# Binder variants against a Brachyspira DUF2180 family protein

The target is a DUF2180 family protein from Brachyspira.

Target sequence: MTITNTEEEKYYCKYCGKSSSSESLLWQCLCQNNPEGKNHVAYEGNKKSKYQCVYCGEEYCSINSLTKVLCEKNTEGKYHVPYEGNEKEMYSCKYCGSSYYTIKELTSELCLRNPKGKFHVPAK

Starting binder sequence: SELMRRAQIVRDARALIARAEELIRLADPKENAVQEARQEVEIMKNMIADPNYDMEEARELMEFIGDAAREIERLLQ

Structure prediction before any mutation:
């Protein structure tokens, strides 16, 4: 007996953490945390043991827990949103290109080119 | 039996739809939770009208509707 039990893949909304085995179902349903006032959007990054907020670098063990906590640096919405890029030795700001060793360092520094907030935001 | 499981899902979905529509009628239509519930209810109705609907999607959609309904209940307090 070999159970080819690949764990059932779940898709998680990057804005609110709502999950479904059907990405299509997520896309059809409204997400109140989506800053554009639109439907859920699946997290597209790799599965990780810890997820970091793209705006402040705070770490959480799951997308669900991350998206339930307010983020003071998220000027587009209210809650943390997971960084979807791979783990790297250096992270660059998507607005100005400045590089830092960690997302937390990067998001702690002012970015004069960020049109939507005050701090750097990592590029994928 | 799959037939019995499907019938139970349809019964549960129709009860949830009835409750959600009652809450929607009572609440402010501009509230995000109300807009979510209305859309999700419409999707649910279309889904269970197809005899070959995906049972796991139906169960998950019922969870979405339940979440929205609980938020509407909170707003009405």
């Amino acid at each position: 007996m070999t159970i080819t039990n690949t764990e059932e893949e779940k898709y998680y909304c990057k804005y609110c953490g709502k999950s479904s085995s059907s990405e299509s179902l997520l896309w059809q349903c409204l997400c109140q945390n989506n800053p554009e006032g639109k439907n859920h959007v699946a997290y597209e990054g790799n599965k990780k043991s810890k997820y970091q907020c793209v705006y402040c670098g705070e770490e959480y063990c799951s997308i669900n827990s991350l998206t339930k906590v307010l983020c003071e640096k998220n000027t587009e919405g209210k809650y943390h949103v997971p960084y979807e890029g791979n783990e790297k030795e250096m992270y660059s700001c998507k607005y100005c290109g400045s590089s830092y060793y960690t997302i937390k360092e990067l998001t702690s520094e002012l970015c004069l080119r960020n049109p939507k907030g005050k701090f750097h935001v990592p590029a994928k | 039996s799959e037939l019995m499981r499907r019938a139970q899902i349809v019964r549960d979905a129709r009860a949830l739809i009835a409750r959600a529509e009652e809450l929607i009628r009572l609440a402010d239509p501009k509230e995000n939770a109300v807009q979510e519930a209305r859309q999700e209810v419409e999707i649910m109705k279309n889904m269970i009208a197809d005899p070959n609907y995906d049972m796991e999607e139906a169960r998950e959609l019922m969870e979405f509707i339940g979440d929205a309904a609980r938020e509407i209940e909170r707003l009405l307090q």

All structures and binding outcomes here are computed, and none has been measured in an experiment.

## E40K

What happens when Glu40, in the binder's second helix, becomes a positively charged lysine?

Prediction: The variant ranks far lower, and the starting design remains the baseline. Glu40 rests against target Cys29, whereas the lysine variant cannot be placed reliably on the target. The reversed charge or the longer side chain could be responsible.

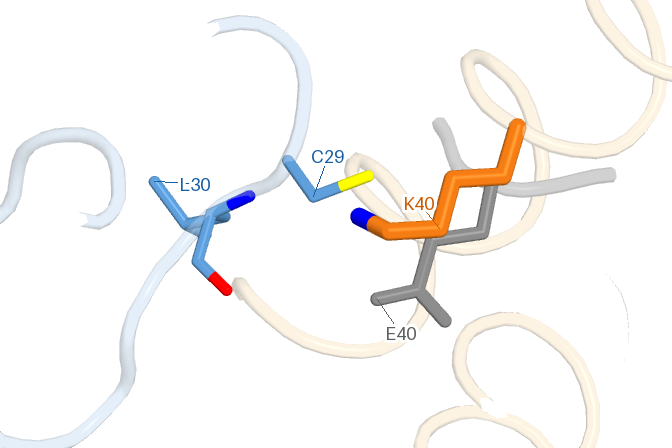
E40K beside target Cys29 and Leu30, with the old side chain in gray, the new one in orange and target residues in blue. Here and below, any dashes link polar atoms that lie close in one sampled model; the description keeps to bonds found in a majority of the models.

## I43V

What does shortening Ile43 to valine do in the binder's second helix?

Prediction: Predicted affinity increases, and I43V enters the baseline. Both side chains lie against target Gln28. Elsewhere, binder Glu36 gains packing against target Gln32, and binder Gln39 gains a hydrogen bond to target Asn39. Valine keeps isoleucine's branched, nonpolar character with less bulk, which may let its neighbors settle closer to the target.

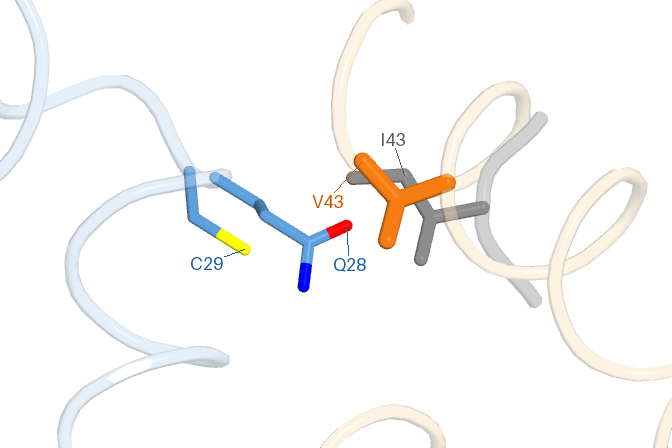
I43V with target Gln28 and Cys29.

## N32H

How does histidine compare with Asn32 in the binder's second helix?

Prediction: The ranking is essentially unchanged, so the baseline keeps Asn32. Asparagine both touches and hydrogen-bonds to target Gln32, while histidine keeps only the packing. That particular hydrogen bond therefore seems dispensable.

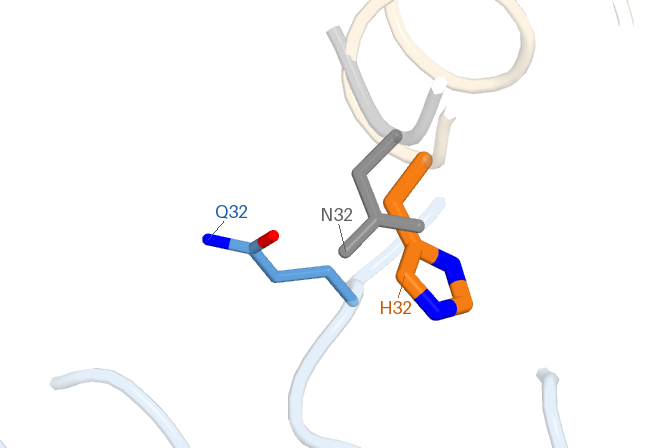
N32H with target Gln32.

## E40G

What if glycine removes the side chain of binder Glu40?

Prediction: The predicted effect is strongly negative, and Glu40 stays. A binder that rested this residue on target Cys29 now has no dependable modeled position. Glycine offers no side-chain packing and tends to destabilize helices. Alongside E40K, this suggests that glutamate does more than keep positive charge away.

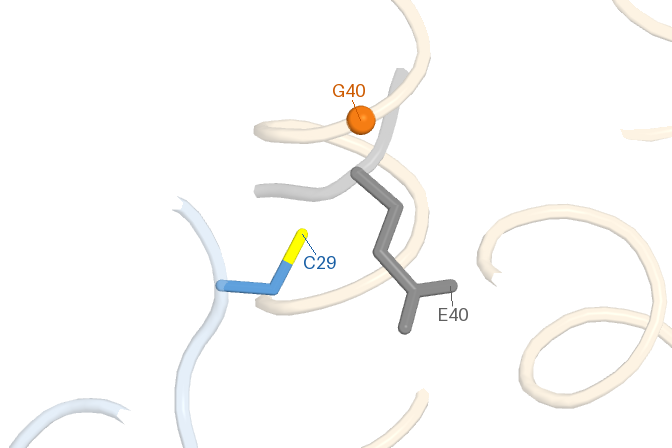
E40G with target Cys29.

## N32D + E40S

How does the binder fare with aspartate at position 32 and serine at position 40?

Prediction: The pair underperforms in silico and is set aside. Asp32 still lies against target Gln32 but loses the hydrogen bond, and Ser40 only grazes target Cys29. Binder Gln39 also loses its packing against target Cys29 and its hydrogen bond to the target's Leu30 backbone. Serine's short reach would fit the other results at position 40, although the two replacements cannot be judged separately.

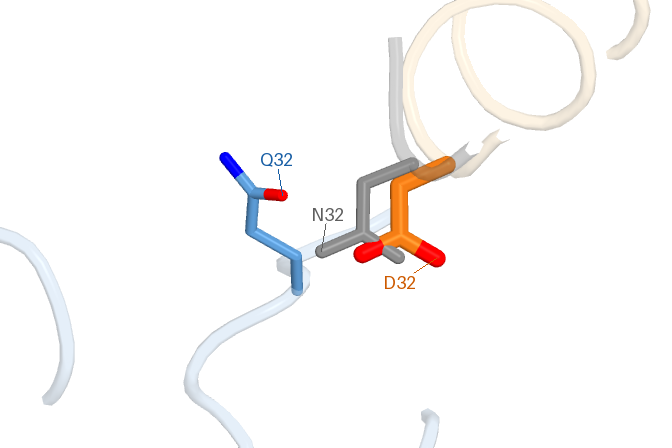
N32D with target Gln32.

## E56R

What follows when Glu56, in the binder's third helix, becomes arginine?

Prediction: This variant is predicted to bind more tightly and becomes the baseline. Glu56 only brushes target Ser21, whereas Arg56 forms a salt bridge with target Glu8. Binder Gln35 also gains a hydrogen bond to target Gln32. Exchanging a negative charge for a positive one near an acidic target residue plausibly helps, through added attraction, reduced repulsion or both.

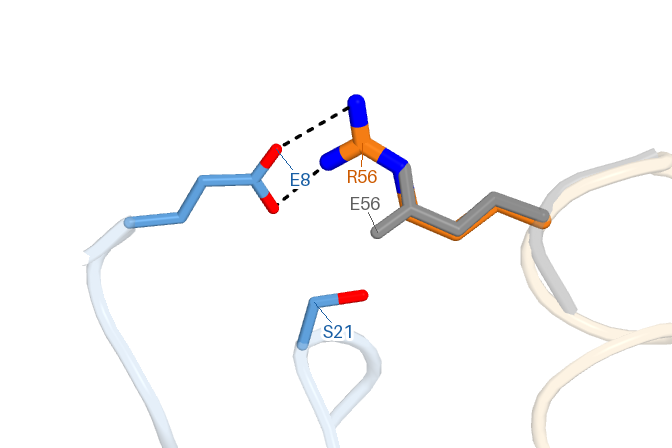
E56R with target Glu8 and Ser21.

## V43Y

How does an aromatic tyrosine do in place of binder Val43?

Prediction: Predicted affinity decreases, so valine remains. Tyr43 keeps the contact with target Gln28 and reaches target Leu25, while binder Glu36 picks up target Leu30. However, binder Gln35 loses its hydrogen bond to target Gln32, and binder Gln39 loses both its packing against target Cys29 and its hydrogen bond to target Asn39. The large ring appears to add contact at the expense of the surrounding fit.

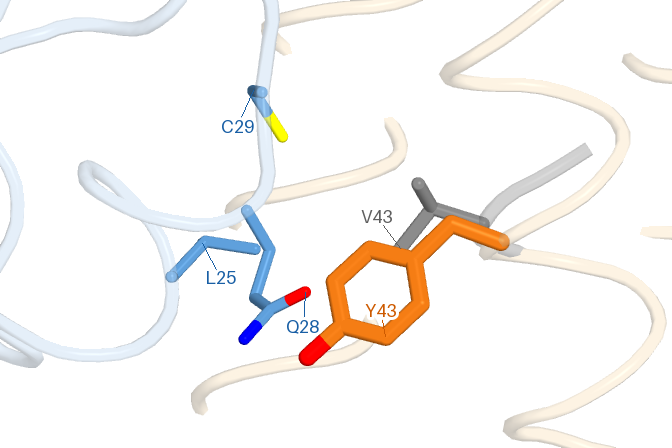
V43Y with target Leu25, Gln28 and Cys29.

## N32V

What is the effect of a nonpolar valine in place of binder Asn32?

Prediction: The variant ranks lower and is not kept. Either residue sits against target Gln32, but with valine the hydrogen bond from binder Gln35 to that glutamine disappears. Since histidine is tolerated, the cause may be valine's lack of polarity or its branching close to the backbone.

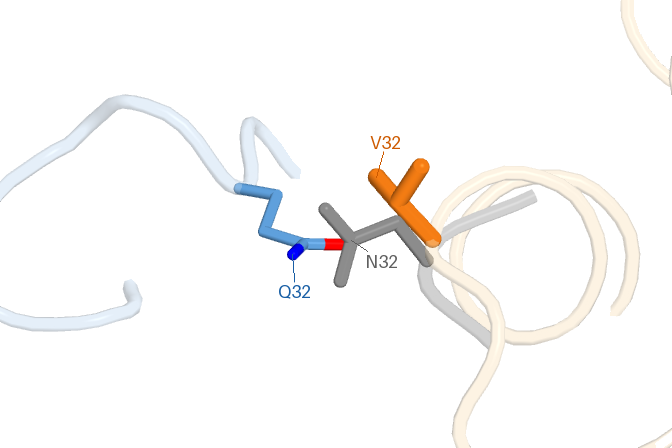
N32V with target Gln32.

## E36H + F64M

What happens when the binder takes histidine at position 36 in helix 2 and methionine at position 64 in helix 3?

Prediction: The variant is predicted to bind far more weakly, and the baseline stands. Before the replacements, Glu36 meets target Gln32, and Phe64 nestles among target Lys18, Leu25 and Cys29. Afterward, no trustworthy arrangement of the complex emerges. Flexible methionine may cover this largely nonpolar patch less well than a flat ring, but E36H could also be responsible.

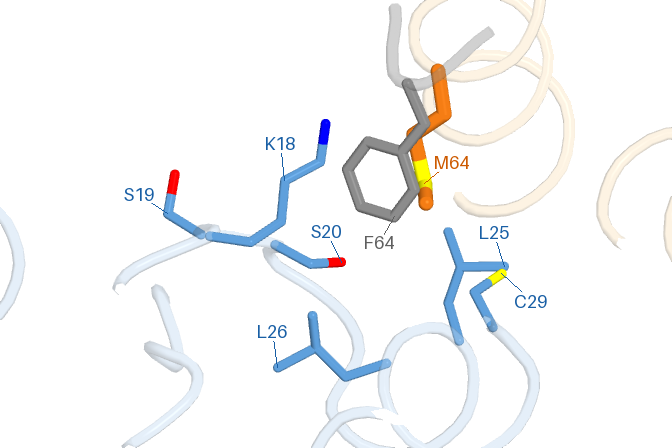
F64M with target Lys18, Ser19, Ser20, Leu25, Leu26 and Cys29.

## L61M

How does exchanging Leu61 for methionine, another hydrophobic residue, play out in the binder's third helix?

Prediction: Predicted affinity decreases sharply, so Leu61 is retained. Leucine presses against target Leu25, and methionine touches both that residue and target Cys29. These contacts do not explain so large a drop.

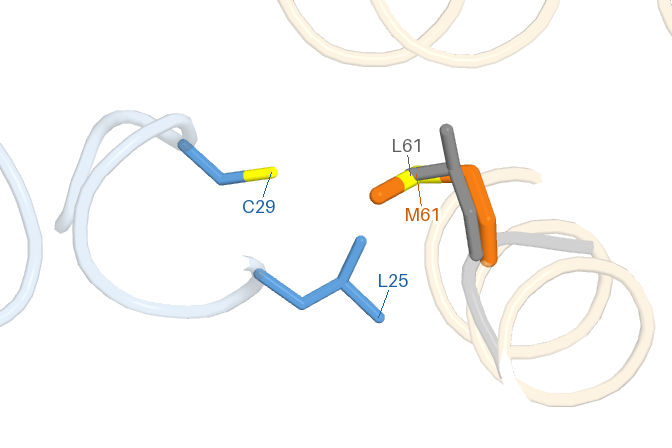
L61M with target Leu25 and Cys29.

## R56K + F64Q

What if the binder's third helix carries lysine at position 56 and glutamine at position 64?

Prediction: The pair ranks far lower, and neither replacement is carried forward. The baseline has Arg56 paired with target Glu8 and Phe64 against target Lys18, Leu25 and Cys29, but the variant's placement is too uncertain to assign contacts. Lysine preserves the positive charge, so trading an aromatic ring for a polar amide is the likelier cause, though it is not tested alone.

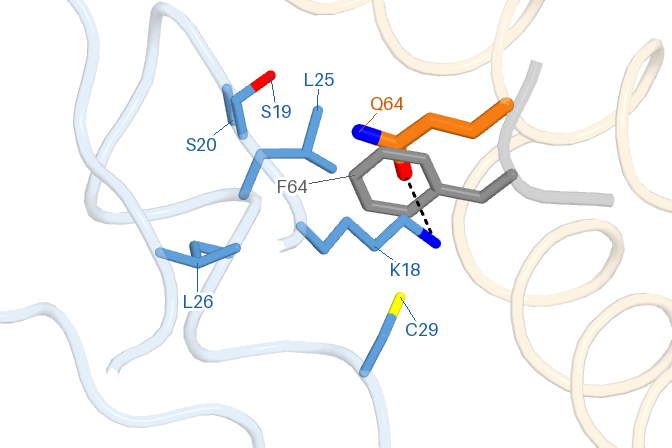
F64Q with target Lys18, Ser19, Ser20, Leu25, Leu26 and Cys29.

## Q39L + V43L

What do leucines at positions 39 and 43 do for the binder's second helix?

Prediction: The predicted effect is negative, leaving the baseline as it is. Binder Gln39 hydrogen-bonds to target Asn39 and to the backbone of target Gln28 and Leu30, and it touches target Cys29 and Leu30. Leu39, whose side chain cannot form hydrogen bonds, keeps only the Leu30 packing. Leu43 meets target Gln28 as valine does.

Nearby, binder Glu36 shifts from target Gln32 to Leu30, and binder Gln35 loses its bond to target Gln32. Lost polar contacts and added bulk at position 43 may both contribute.

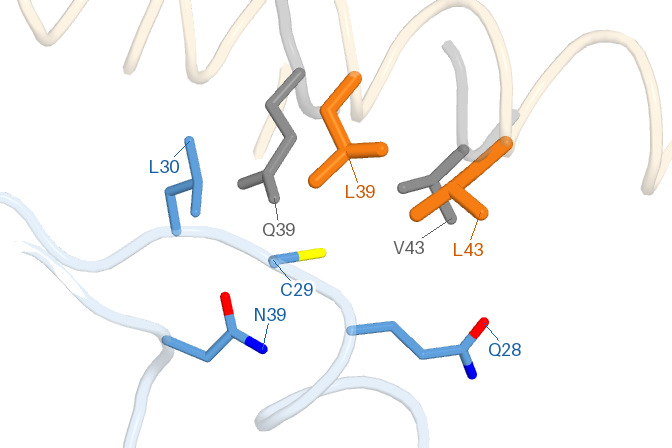
Q39L + V43L with target Gln28, Cys29, Leu30 and Asn39.

## M47I

How does isoleucine compare with Met47 in the binder's second helix?

Prediction: Isoleucine underperforms in silico, and Met47 stays. Both residues make only glancing contact with target Leu25, so the interface offers no clear explanation. Isoleucine's lower preference for helices is one possibility.

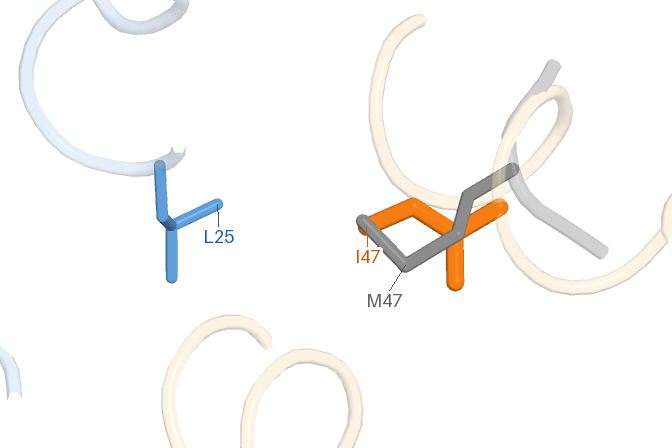
M47I with target Leu25.

## M55V + R56E

What happens in the binder's third helix when Met55 becomes valine and Arg56 returns to glutamate?

Prediction: This variant is predicted to bind more weakly and is dropped. Neither residue at position 55 has a lasting contact with the target. At position 56, the salt bridge to target Glu8 gives way to neighboring negative charges. Repulsion would agree with the E56R result, although M55V may have an effect of its own.

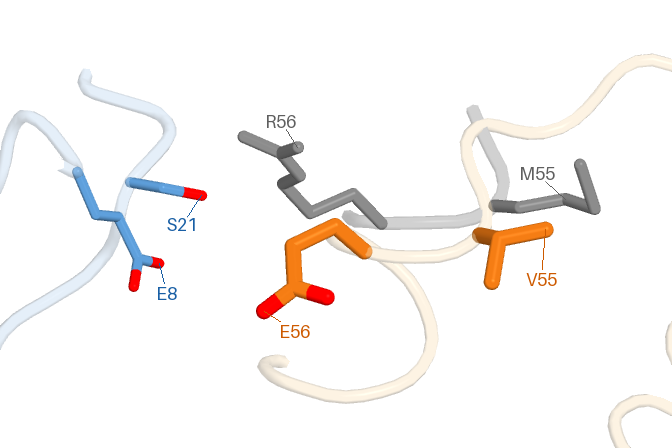
M55V + R56E with target Glu8 and Ser21.

## R56G + E60D

What comes of shortening two side chains in the binder's third helix, Arg56 to glycine and Glu60 to aspartate?

Prediction: The pair outperforms the baseline in silico, and both replacements are adopted. Gly56 gives up the salt bridge to target Glu8 and makes no persistent target contact. Like glutamate, Asp60 touches and hydrogen-bonds to target Ser20 and bonds to the backbone of target Ser21, but it loses the packing and side-chain hydrogen bond with Ser21.

These losses do not account for the gain. They do show that the Glu8 salt bridge is optional in this combination.

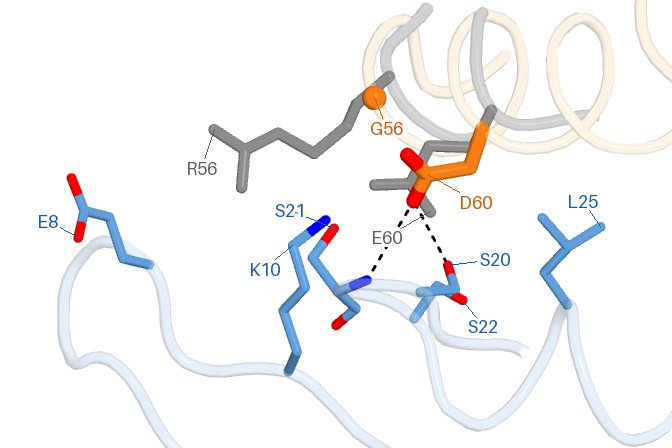
R56G + E60D with target Glu8, Lys10, Ser20, Ser21, Ser22 and Leu25.

## Q39S + A68N

How does the binder fare with serine replacing Gln39 in helix 2 and asparagine replacing Ala68 in helix 3?

Prediction: The variant ranks higher and becomes the baseline. Ser39 still touches target Leu30 and hydrogen-bonds to its backbone, but lacks glutamine's contacts with target Gln28, Cys29 and Asn39. Binder Phe64 also loses contact with target Cys29, and position 68 has no consistent target partner before or after. A small hydroxyl side chain seems sufficient at position 39, though the contacts do not reveal why the pair helps or which replacement matters.

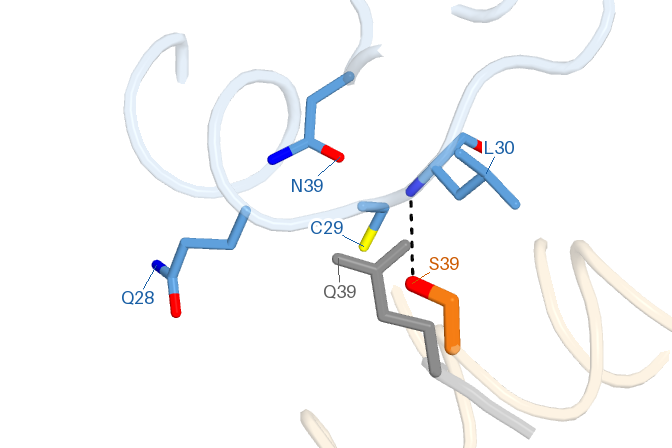
Q39S with target Gln28, Cys29, Leu30 and Asn39.

## The best design and what the predictions favor

The best design overall carries Q39S + I43V + E56G + E60D + A68N relative to the start, and it ranks far higher than the starting design. Its interface is modeled with confidence.

Final binder sequence: SELMRRAQIVRDARALIARAEELIRLADPKENAVQEARSEVEVMKNMIADPNYDMGEARDLMEFIGDNAREIERLLQ

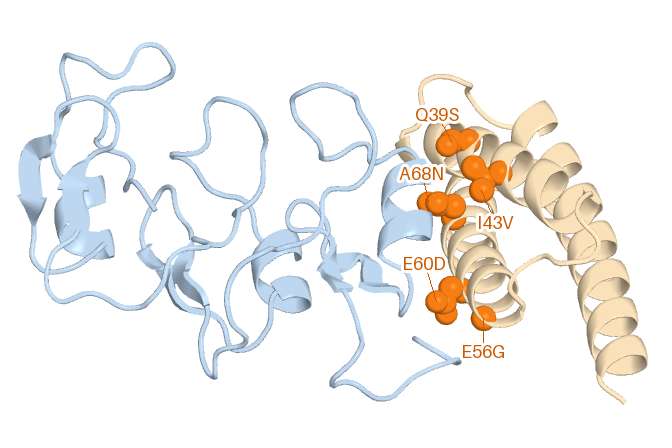
The whole final complex, with the target in pale blue, the binder in pale orange and side chains that differ from the start as orange spheres.

The predictions favor a binder whose second helix follows the target from Gln28 to Gln32. Binder Asn32, Gln35 and Glu36 give target Gln32 polar company, and histidine is tolerated at position 32. Binder position 39 appears to suit a residue that hydrogen-bonds to the target's Leu30 backbone, as serine and glutamine do. Glutamate is preferred at position 40, against target Cys29, and compact valine at position 43, against target Gln28 and Cys29.

On the third helix, the favored design places acidic Glu57 and Asp60 where they hydrogen-bond to the target's Ser20 to Ser22 stretch. Hydrophobic Leu61 covers target Leu25, and aromatic Phe64 spans target Lys18, Ser19, Leu25 and Leu26, although the case for that ring rests on paired replacements.

The predictions argue against lysine or very small residues at binder position 40, larger side chains at 43, valine at 32, isoleucine at 47, methionine at 61 and a negative charge at 56, near target Glu8. With less certainty, they also discourage a nonpolar residue at binder position 39 and the loss of the ring at 64.